The target is an SRPBCC family protein from Helotiales: MITTQIEIDASPETVRKVLLDFPNIDEWHTGFVKSITPLDTDDPLAIGKKLHCVMQDFEFDSIITENSPNKFAWQGPPVMTVSGLHSFLIEPSNSNPGGTTFTQVEEYSGGISFLMRPWLLGKPIKGQFEKYNTDLKKRCENL

The starting design is a 63-residue minibinder: EEEEELEVVDDKGKIFYITIKRSEESLDIKVRSDVGKYSYYMIFHYDKKNDNLSIKLKKVKRQ

Predicted starting complex, target first:
Amino acid sequence: MITTQIEIDASPETVRKVLLDFPNIDEWHTGFVKSITPLDTDDPLAIGKKLHCVMQDFEFDSIITENSPNKFAWQGPPVMTVSGLHSFLIEPSNSNPGGTTFTQVEEYSGGISFLMRPWLLGKPIKGQFEKYNTDLKKRCENL
Amino acid sequence: EEEEELEVVDDKGKIFYITIKRSEESLDIKVRSDVGKYSYYMIFHYDKKNDNLSIKLKKVKRQ
């Protein structure tokens, strides 16, 4: 399991709108995630709908498992029998009233999930999530 | 520079061949799984200096 968290000085509603505005992700994020595209134009972010996700040298289709005011989540497909459940938590901040505590959680399952240990790939992958958090924070705070 | 080679069997009996190469500058991990006439690779390159992770997937037909 990999988890990251950042405090954003913007409301959860604002953070959620920016997060789910996938066509404009390249306006604020430069890094591992290249694009996220809903595969269906009818109710495109409903639970059970698919997202086409393009990373550096690979791409996959994920299935939306949760879409509520404070949570958006998807299930990635198995890659080498490793699959990931990715969750974005968009919660009111306890430490900064009016702000957001933004959390990413990636839960891995499968026979080679030990590669996600911190001394292997866990720390590098966590760093990519932290870059995404920092970019999202900057976008939300400079609207 | 350190190099490890591993064979890992998951709970379904599938075998993964893993090479881990670690240096002061990088972490390189290659995972191979053989299915039928194909070899499937997951290749990780982490550049420690620039904090940059590259992940590539490859499918190669065995003869």
């Amino acid at each position: 399991m990999i988890t990251t968290q950042i405090e954003i000085d913007a409301s959860p509603e604002t953070v959620r709108k920016v997060l789910l505005d996938f066509p404009n992700i390249d306006e604020w994020h430069t890094g591992f995630v290249k694009s996220i595209t809903p595969l269906d134009t009818d109710d495109p972010l409903a639970i059970g709908k698919k997202l086409h996700c393009v990373m550096q040298d690979f791409e996959f289709d994920s299935i939306i498992t949760e879409n509520s005011p404070n949570k958006f989540a998807w299930q990635g497909p198995p890659v080498m029998t490793v699959s990931g459940l990715h969750s974005f938590l968009i919660e009111p901040s306890n430490s900064n009233p009016g702000g957001t505590t933004f959390t990413q959680v990636e839960e891995y399952s499968g026979g080679i999930s030990f590669l996600m240990r911190p001394w292997l790939l866990g720390k590098p992958i966590k760093g990519q999530f932290e870059k995404y958090n920092t970019d999202l924070k900057k976008r939300c705070e400079n609207l | 520079e350190e190099e490890e080679e591993l064979e890992v069997v998951d709970d379904k009996g599938k075998i993964f061949y893993i090479t881990i190469k670690r240096s002061e500058e990088s972490l390189d991990i290659k995972v191979r799984s053989d299915v039928g006439k194909y070899s499937y690779y997951m290749i990780f390159h982490y550049d420690k200096k620039n904090d940059n992770l590259s992940i590539k997937l490859k499918k190669v037909k065995r003869q």

The site is largely hydrophobic. Binder strands 1 and 2 cover target Met80, Thr81, Ile112 and Phe114, while strands 3 and 4 meet target Met80, Leu120 and Leu121. Binder strand 5 runs past target Phe32, Phe58 and Pro124.

All structures and binding effects described here are computed, with nothing measured. Each variant is compared with its parent, the best design up to that point.

## Variant 1

Ile29Phe + Tyr40Phe + Tyr46Leu is computed to be unfavorable. In the parent, binder Ile29 nestles among target Leu115, Leu120 and Leu121, binder Tyr46 rests on target Pro124, and binder Tyr40 grazes target Met80. The variant cannot be placed reliably, so crowding at 29 and reduced coverage at 46 are only possible explanations.

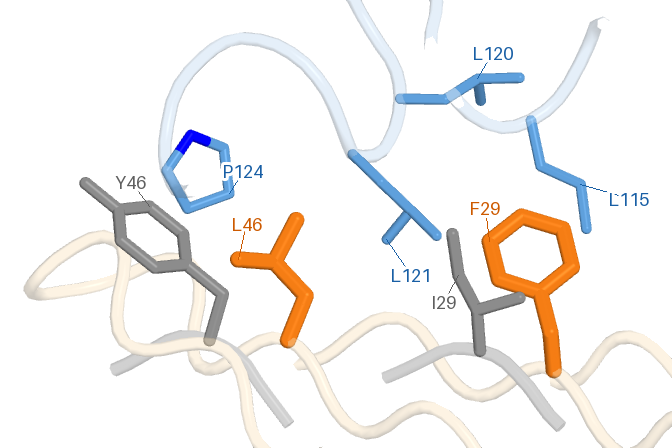
Ile29Phe and Tyr46Leu near target Leu115, Leu120, Leu121 and Pro124, with old side chains gray, new ones orange and target residues blue. In every panel, a dashed line is a polar contact in that particular model; the text counts only contacts that most of the models share.

## Variant 2

Asp10Ile + Arg22Glu + Leu57Glu is expected to reduce affinity, and its binding geometry is uncertain. The parent's Asp10 touches target Gly111, its Arg22 hydrogen-bonds to the backbone of target Trp119, and its Leu57 lies against target Phe58 and Val79. Glutamate cannot donate arginine's bond and is a poor match for that nonpolar patch, so either glutamate could contribute.

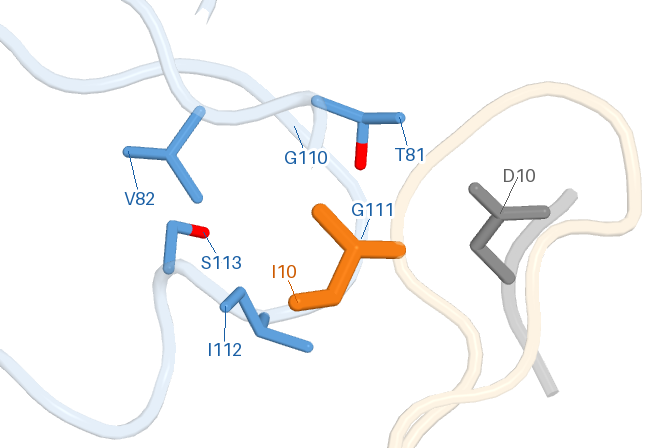
Asp10Ile, with the variant overlaid on the parent's pose, near target Thr81, Gly111 and Ile112.

## Variant 3

With Asp51Asn, predicted affinity is higher. Asp51, on binder strand 5, only brushes target Gln128. Asparagine sits against target Gly127, hydrogen-bonds to its backbone, and bonds to target Gln128 through both side chain and backbone. The amide is about the same size as the carboxylate but can donate hydrogen bonds, which likely explains the gain. This becomes the parent.

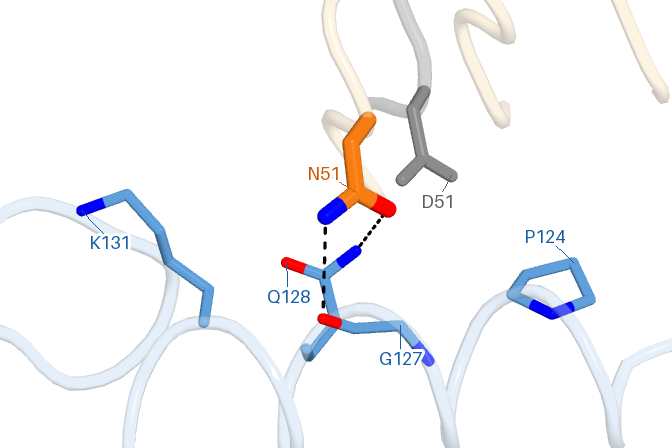
Asp51Asn beside target Pro124, Gly127, Gln128 and Lys131.

## Variant 4

Lys14Arg + Arg22Gly + Asn51Asp is computed to be strongly unfavorable, with no dependable pose. Binder Lys14 hardly reaches target Thr81, so the other swaps are likelier causes. They remove the side chains that hydrogen-bond to target Trp119 and to target Gly127 and Gln128. Glycine may also loosen binder strand 2.

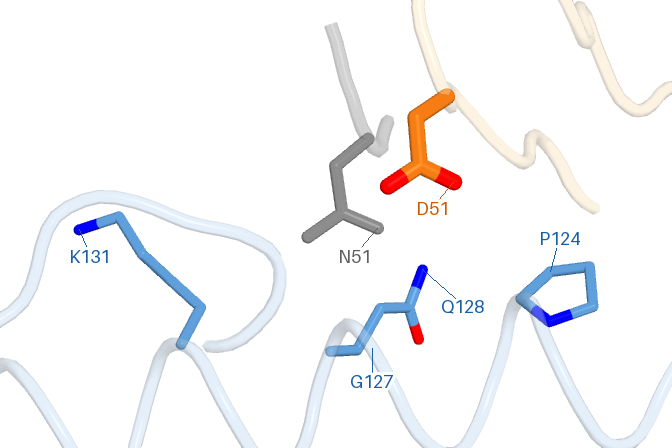
Asn51Asp beside target Pro124, Gly127, Gln128 and Lys131.

## Variant 5

For Ile18Leu + Leu27Arg + Leu53Gln, predicted affinity is much lower. The parent sets Ile18 against target Phe114, Leu27 against target Leu120, and Leu53 against target Pro124, Ile125 and Gln128. No trustworthy complex emerges, but burying a charge and an amide where two leucines sat would plausibly be costly.

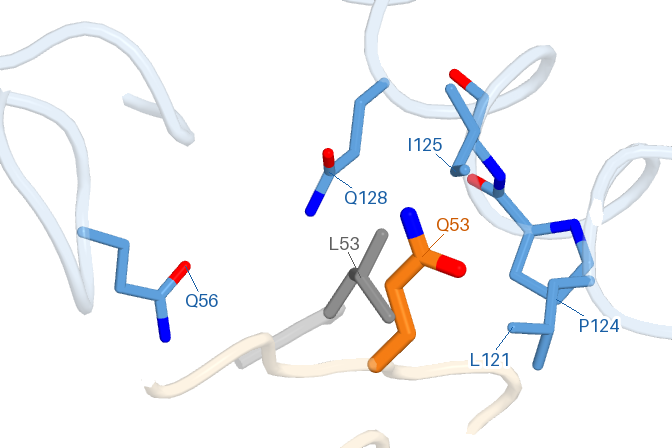
Leu53Gln among target Gln56, Leu121, Pro124, Ile125 and Gln128.

## Variant 6

Ser33Asp + Phe44His + Asn51Phe is expected to reduce affinity sharply. Phenylalanine at binder 51 cannot make the amide's hydrogen bonds, and histidine at 44 offers target Leu121 a more polar ring. Binder Ser33 only skims target Met80 in the parent. The variant's pose is unresolved, so these readings rest on the old contacts.

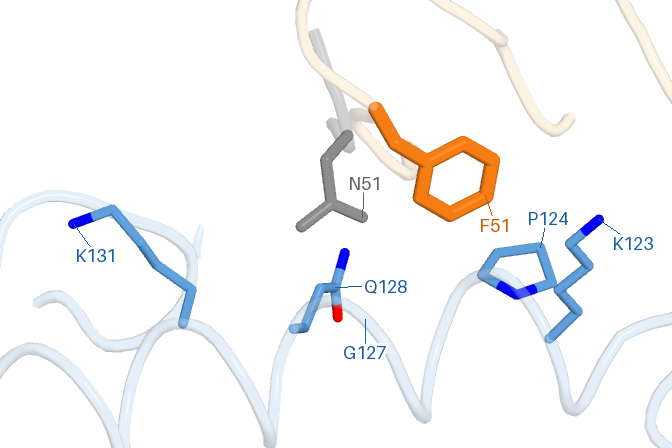
Asn51Phe near target Pro124, Gly127 and Gln128.

## Variant 7

Lys14Ala + Leu27Glu + Leu57Tyr lowers predicted affinity. Binder Tyr57 keeps leucine's contact with target Val79 and adds target Met80, while position 14 gives up a marginal touch on target Thr81. Binder Glu27 merely grazes target Leu120 and Pro124. Losing leucine's hydrophobic packing on target Leu120 may outweigh anything the tyrosine adds.

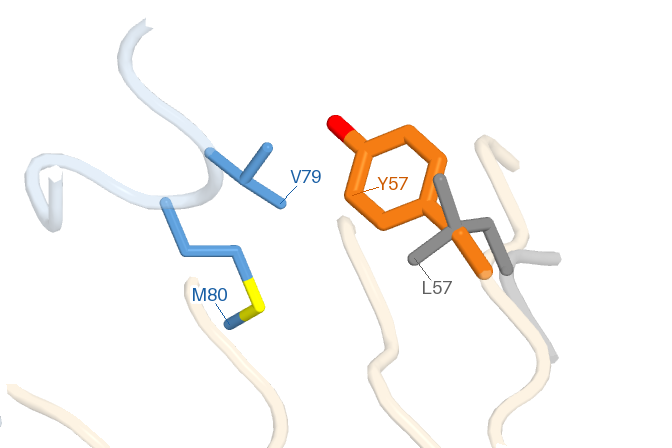
Leu57Tyr next to target Val79 and Met80.

## Variant 8

Tyr40Val + Ser54Asn + Ile55Val is expected to enhance affinity. Binder Val55 contacts both target Phe32 and Phe58, where the parent's isoleucine reaches only Phe58. Binder Met42 also picks up target Phe58, and binder Leu6 meets target Phe114. Positions 40 and 54 remain peripheral. The sheet may sit more snugly, though no single swap can be credited. All three carry forward.

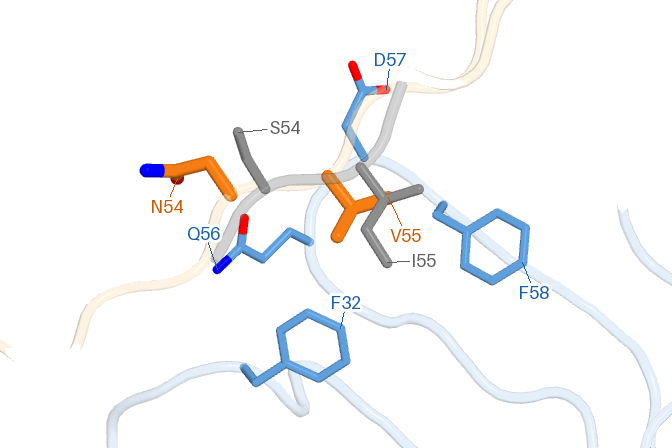
Ile55Val and Ser54Asn alongside target Phe32, Gln56, Asp57 and Phe58.

## Variant 9

Leu27Ile + Ser33Glu + Leu53Phe is computed to be highly unfavorable and yields no reliable placement. In the parent, Leu27 meets target Leu120 and Ser33 meets target Met80. Binder Leu53 is surrounded by target Phe32, Pro124, Ile125 and Gln128, with a backbone hydrogen bond to target Gln56. A phenyl ring may be too bulky there.

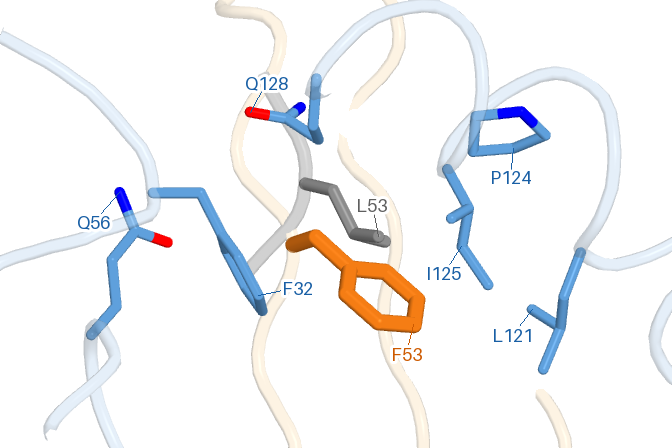
Leu53Phe among target Phe32, Gln56, Pro124, Ile125 and Gln128.

## Variant 10

Glu7Leu + Asp11Val + Ser33Glu is computed to be favorable. Two acids on binder strand 1 with no stable target contact give way to hydrophobic residues: Leu7 lies on target Phe114, and Val11 on target Thr81 and Gly111. Binder Val9 gains target Ile112 and Phe114, while binder Leu6 and Val8 leave Phe114.

The strand thus presents its odd-numbered side chains, which probably cover this nonpolar patch better. Binder Glu33 has less contact with target Met80 than serine did. This is the new parent.

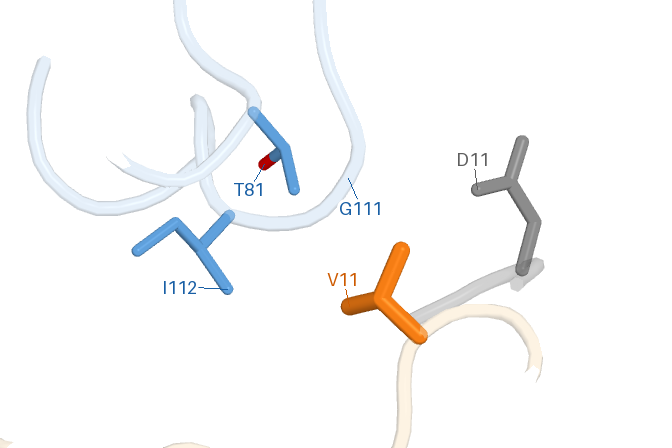
Asp11Val, with the old binder overlaid on the new pose, near target Thr81, Gly111 and Ile112.

## Variant 11

With Val11Glu + Val40Gln + Val55Ile, predicted affinity is lower. Binder Glu11 loses target Thr81, and strand 1 returns to using Leu6 and Val8 in place of Leu7 and Val9. Binder Gln40 keeps little of valine's contact with target Met80. These losses apparently outweigh a new backbone hydrogen bond between binder Ile55 and target Phe58.

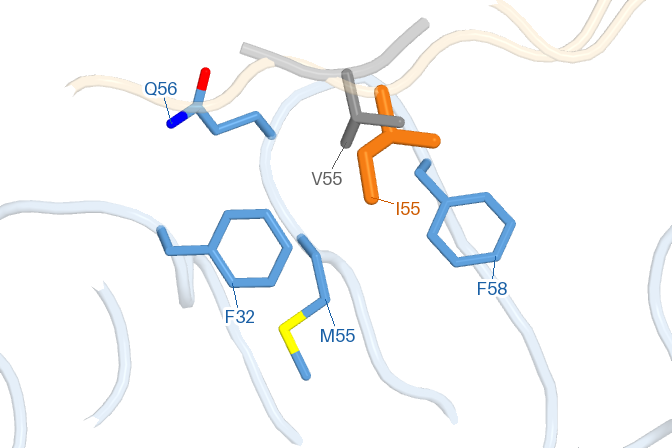
Val55Ile beside target Phe32, Met55, Gln56 and Phe58.

## Variant 12

Phe16Trp alone is expected to reduce affinity greatly. On binder strand 2, phenylalanine spans target Met80, Thr81 and Ile112. Tryptophan keeps the last two but loses Met80. Binder Val40 also loses target Met80, and binder Val9 loses target Ile112. Despite new contacts elsewhere, the larger ring seems to disturb the surrounding packing.

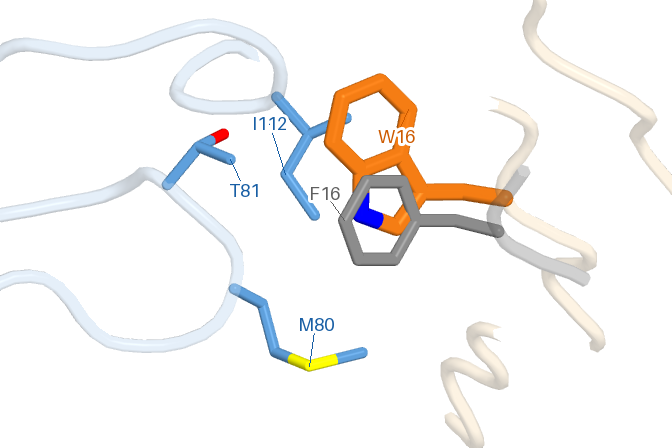
Phe16Trp with target Met80, Thr81 and Ile112.

## Variant 13

Phe16Tyr + Val55Ile + Leu57Pro leaves predicted affinity about the same. Binder Tyr16 retains phenylalanine's partners, Pro57 still meets target Phe58, and Ile55 adds a backbone bond to that residue. Binder Asn54 gains hydrogen bonds to target Gln56 and Asp57. The extra bonds bring no net computed benefit, and the parent stays.

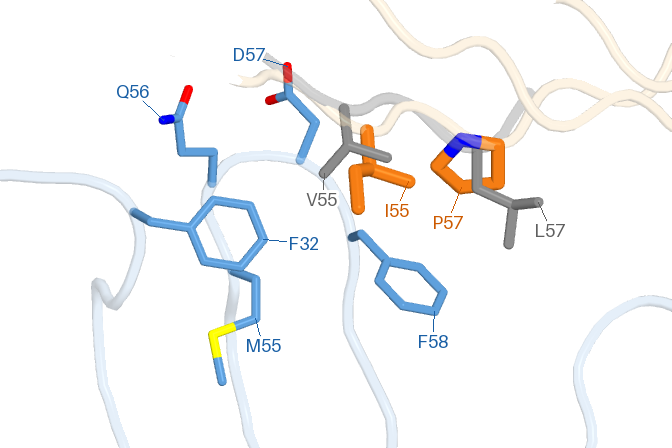
Val55Ile and Leu57Pro alongside target Phe32, Gln56, Asp57 and Phe58.

## Variant 14

Tyr17Phe is computed to be roughly neutral. Neither ring at this strand 2 position has a lasting target contact, so the hydroxyl probably matters little. Binder Leu53 loses its backbone bond to target Gln56 without evident cost. The swap is not kept.

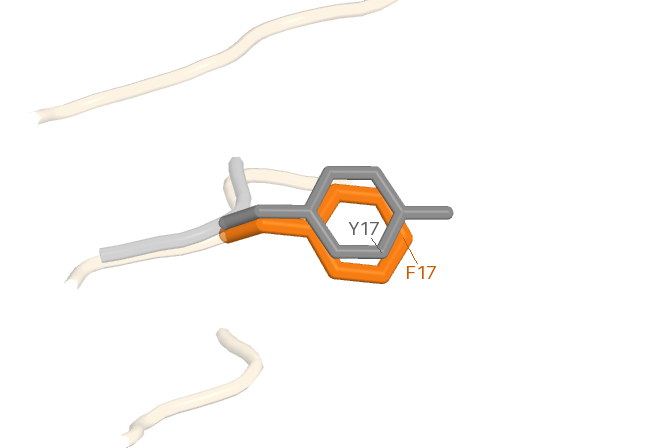
Tyr17Phe, with no target residue close enough to draw.

## Variant 15

Asn51Val gives lower predicted affinity. Valine only brushes target Gln128, and the hydrogen bonds to target Gly127 and Gln128 disappear. Together with variant 3, this single swap suggests that position 51 benefits from the amide itself, beyond simply being uncharged.

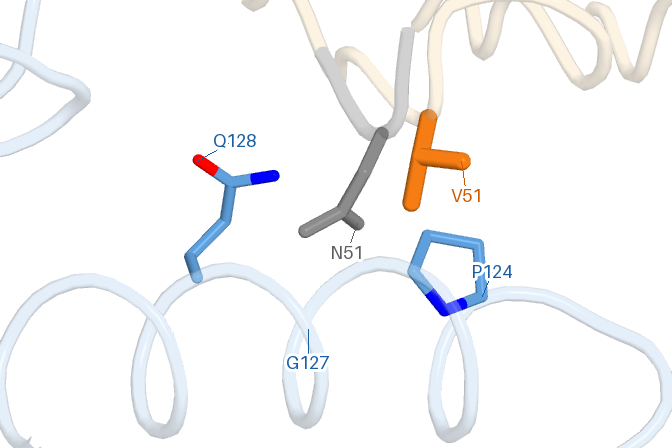
Asn51Val near target Pro124, Gly127 and Gln128.

## Variant 16

Glu4Ile + Phe16Tyr + Val55Ile is computed to be very unfavorable. Binder positions 16 and 55 keep their partners, and position 4 has no stable contact either way, so the local contacts do not explain the drop. However, binder Leu6 and Val8 again replace Leu7 and Val9 on target Phe114. Glu4Ile may promote that shift, since the other two swaps are tolerated in variant 13, although there they come with Leu57Pro.

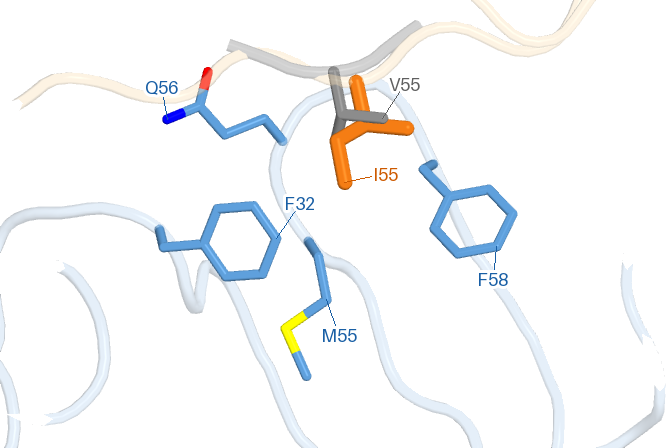
Val55Ile with target Phe32, Met55, Gln56 and Phe58.

## Variant 17

Leu7Glu + Phe16Gln + Val55Ile is expected to reduce affinity substantially. Binder Glu7 leaves target Phe114, and binder Val9 loses its contacts too. Binder Gln16 trades broad aromatic packing for a hydrogen bond to target Thr81, while binder Ile55 only grazes its neighbors. Widespread loss of hydrophobic contact is the likely cause.

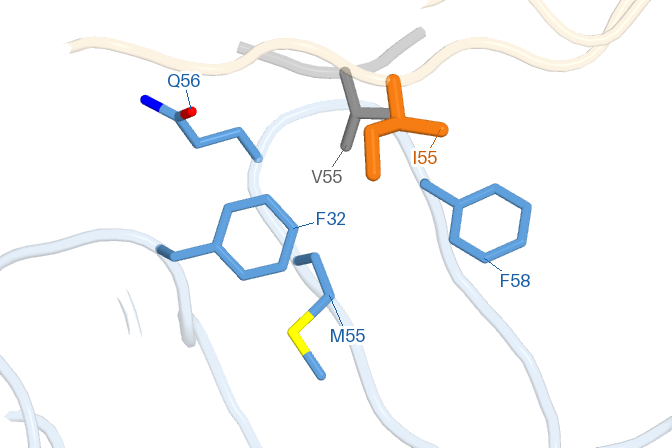
Val55Ile near target Phe32, Met55, Gln56 and Phe58.

## Variant 18

After Leu6Glu, predicted affinity is essentially unchanged. Binder Leu6 has no persistent target contact in this parent, and neither does glutamate, which presumably stays solvated. The backbone bond from binder Leu53 to target Gln56 again drops out without apparent penalty. The parent is retained.

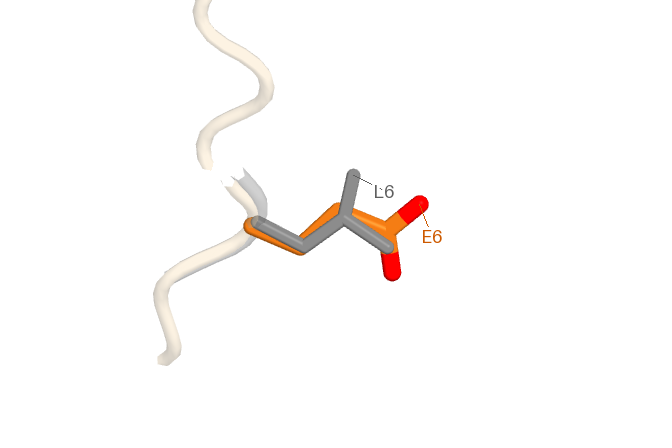
Leu6Glu, with no target residue near enough to show.

## Variant 19

For Glu4Ile + Phe16Gln + Asn51Asp, predicted affinity is far lower. Binder Gln16 keeps only target Ile112, and binder Asp51 loses the bonds to target Gly127 and Gln128. Binder Ile4 makes no stable contact, but Leu7 and Val9 on the same strand disengage. The damage is probably shared among these regions.

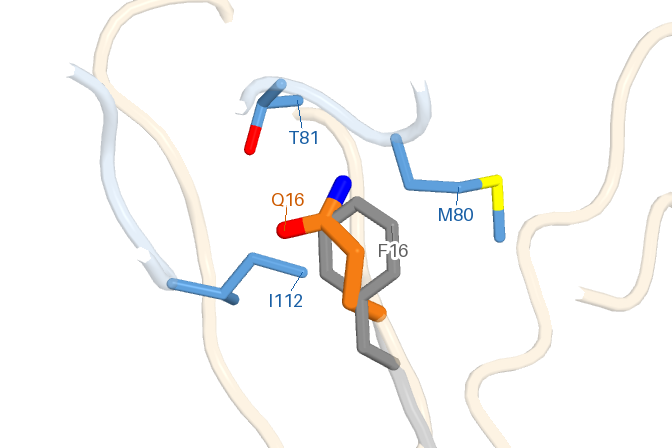
Phe16Gln with target Met80, Thr81 and Ile112.

## What the target wants

The best design is variant 10: EEEEELLVVDVKGKIFYITIKRSEESLDIKVREDVGKYSVYMIFHYDKKNNNLNVKLKKVKRQ

It carries Glu7Leu + Asp11Val + Ser33Glu + Tyr40Val + Asp51Asn + Ser54Asn + Ile55Val. Its interface is modelled with confidence, and its predicted affinity is much higher than the starting design's.

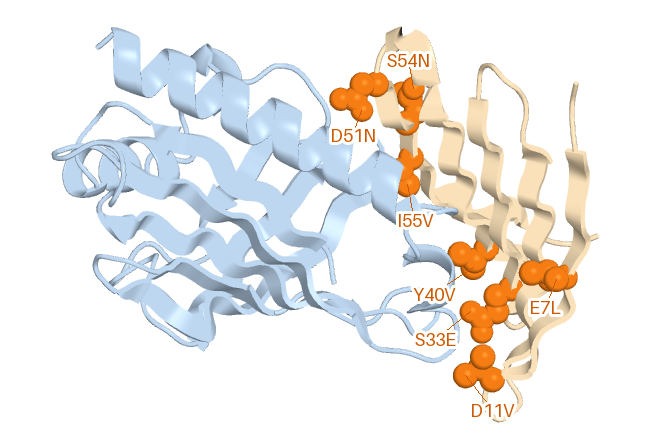
The final complex, with the target pale blue, the binder pale orange and side chains that differ from the start as orange spheres.

The predictions favor a hydrophobic sheet face with carefully sized side chains. Binder Leu7, Val9 and Val11 cover the patch around target Gly111, Ile112 and Phe114. Binder Phe16 bridges target Met80, Thr81 and Ile112, with tyrosine tolerated in one combination. Binder Leu27, Ile29 and Phe44 cover target Leu120 and Leu121, while binder Leu53 and Val55 fit around target Phe32, Phe58 and Ile125.

Among polar contacts, the predictions most clearly favor binder Asn51, bonding to target Gly127 and Gln128. Binder Arg22, bonding to the target Trp119 backbone, also looks worth keeping. Binder positions 6 and 17 tolerate the swaps tried.

Single swaps argue against tryptophan at binder 16 and aspartate or valine at 51. Combined swaps suggest, less firmly, avoiding acids at 7 and 11, glutamine at 16, charges at 27, and polar or bulkier side chains at 53.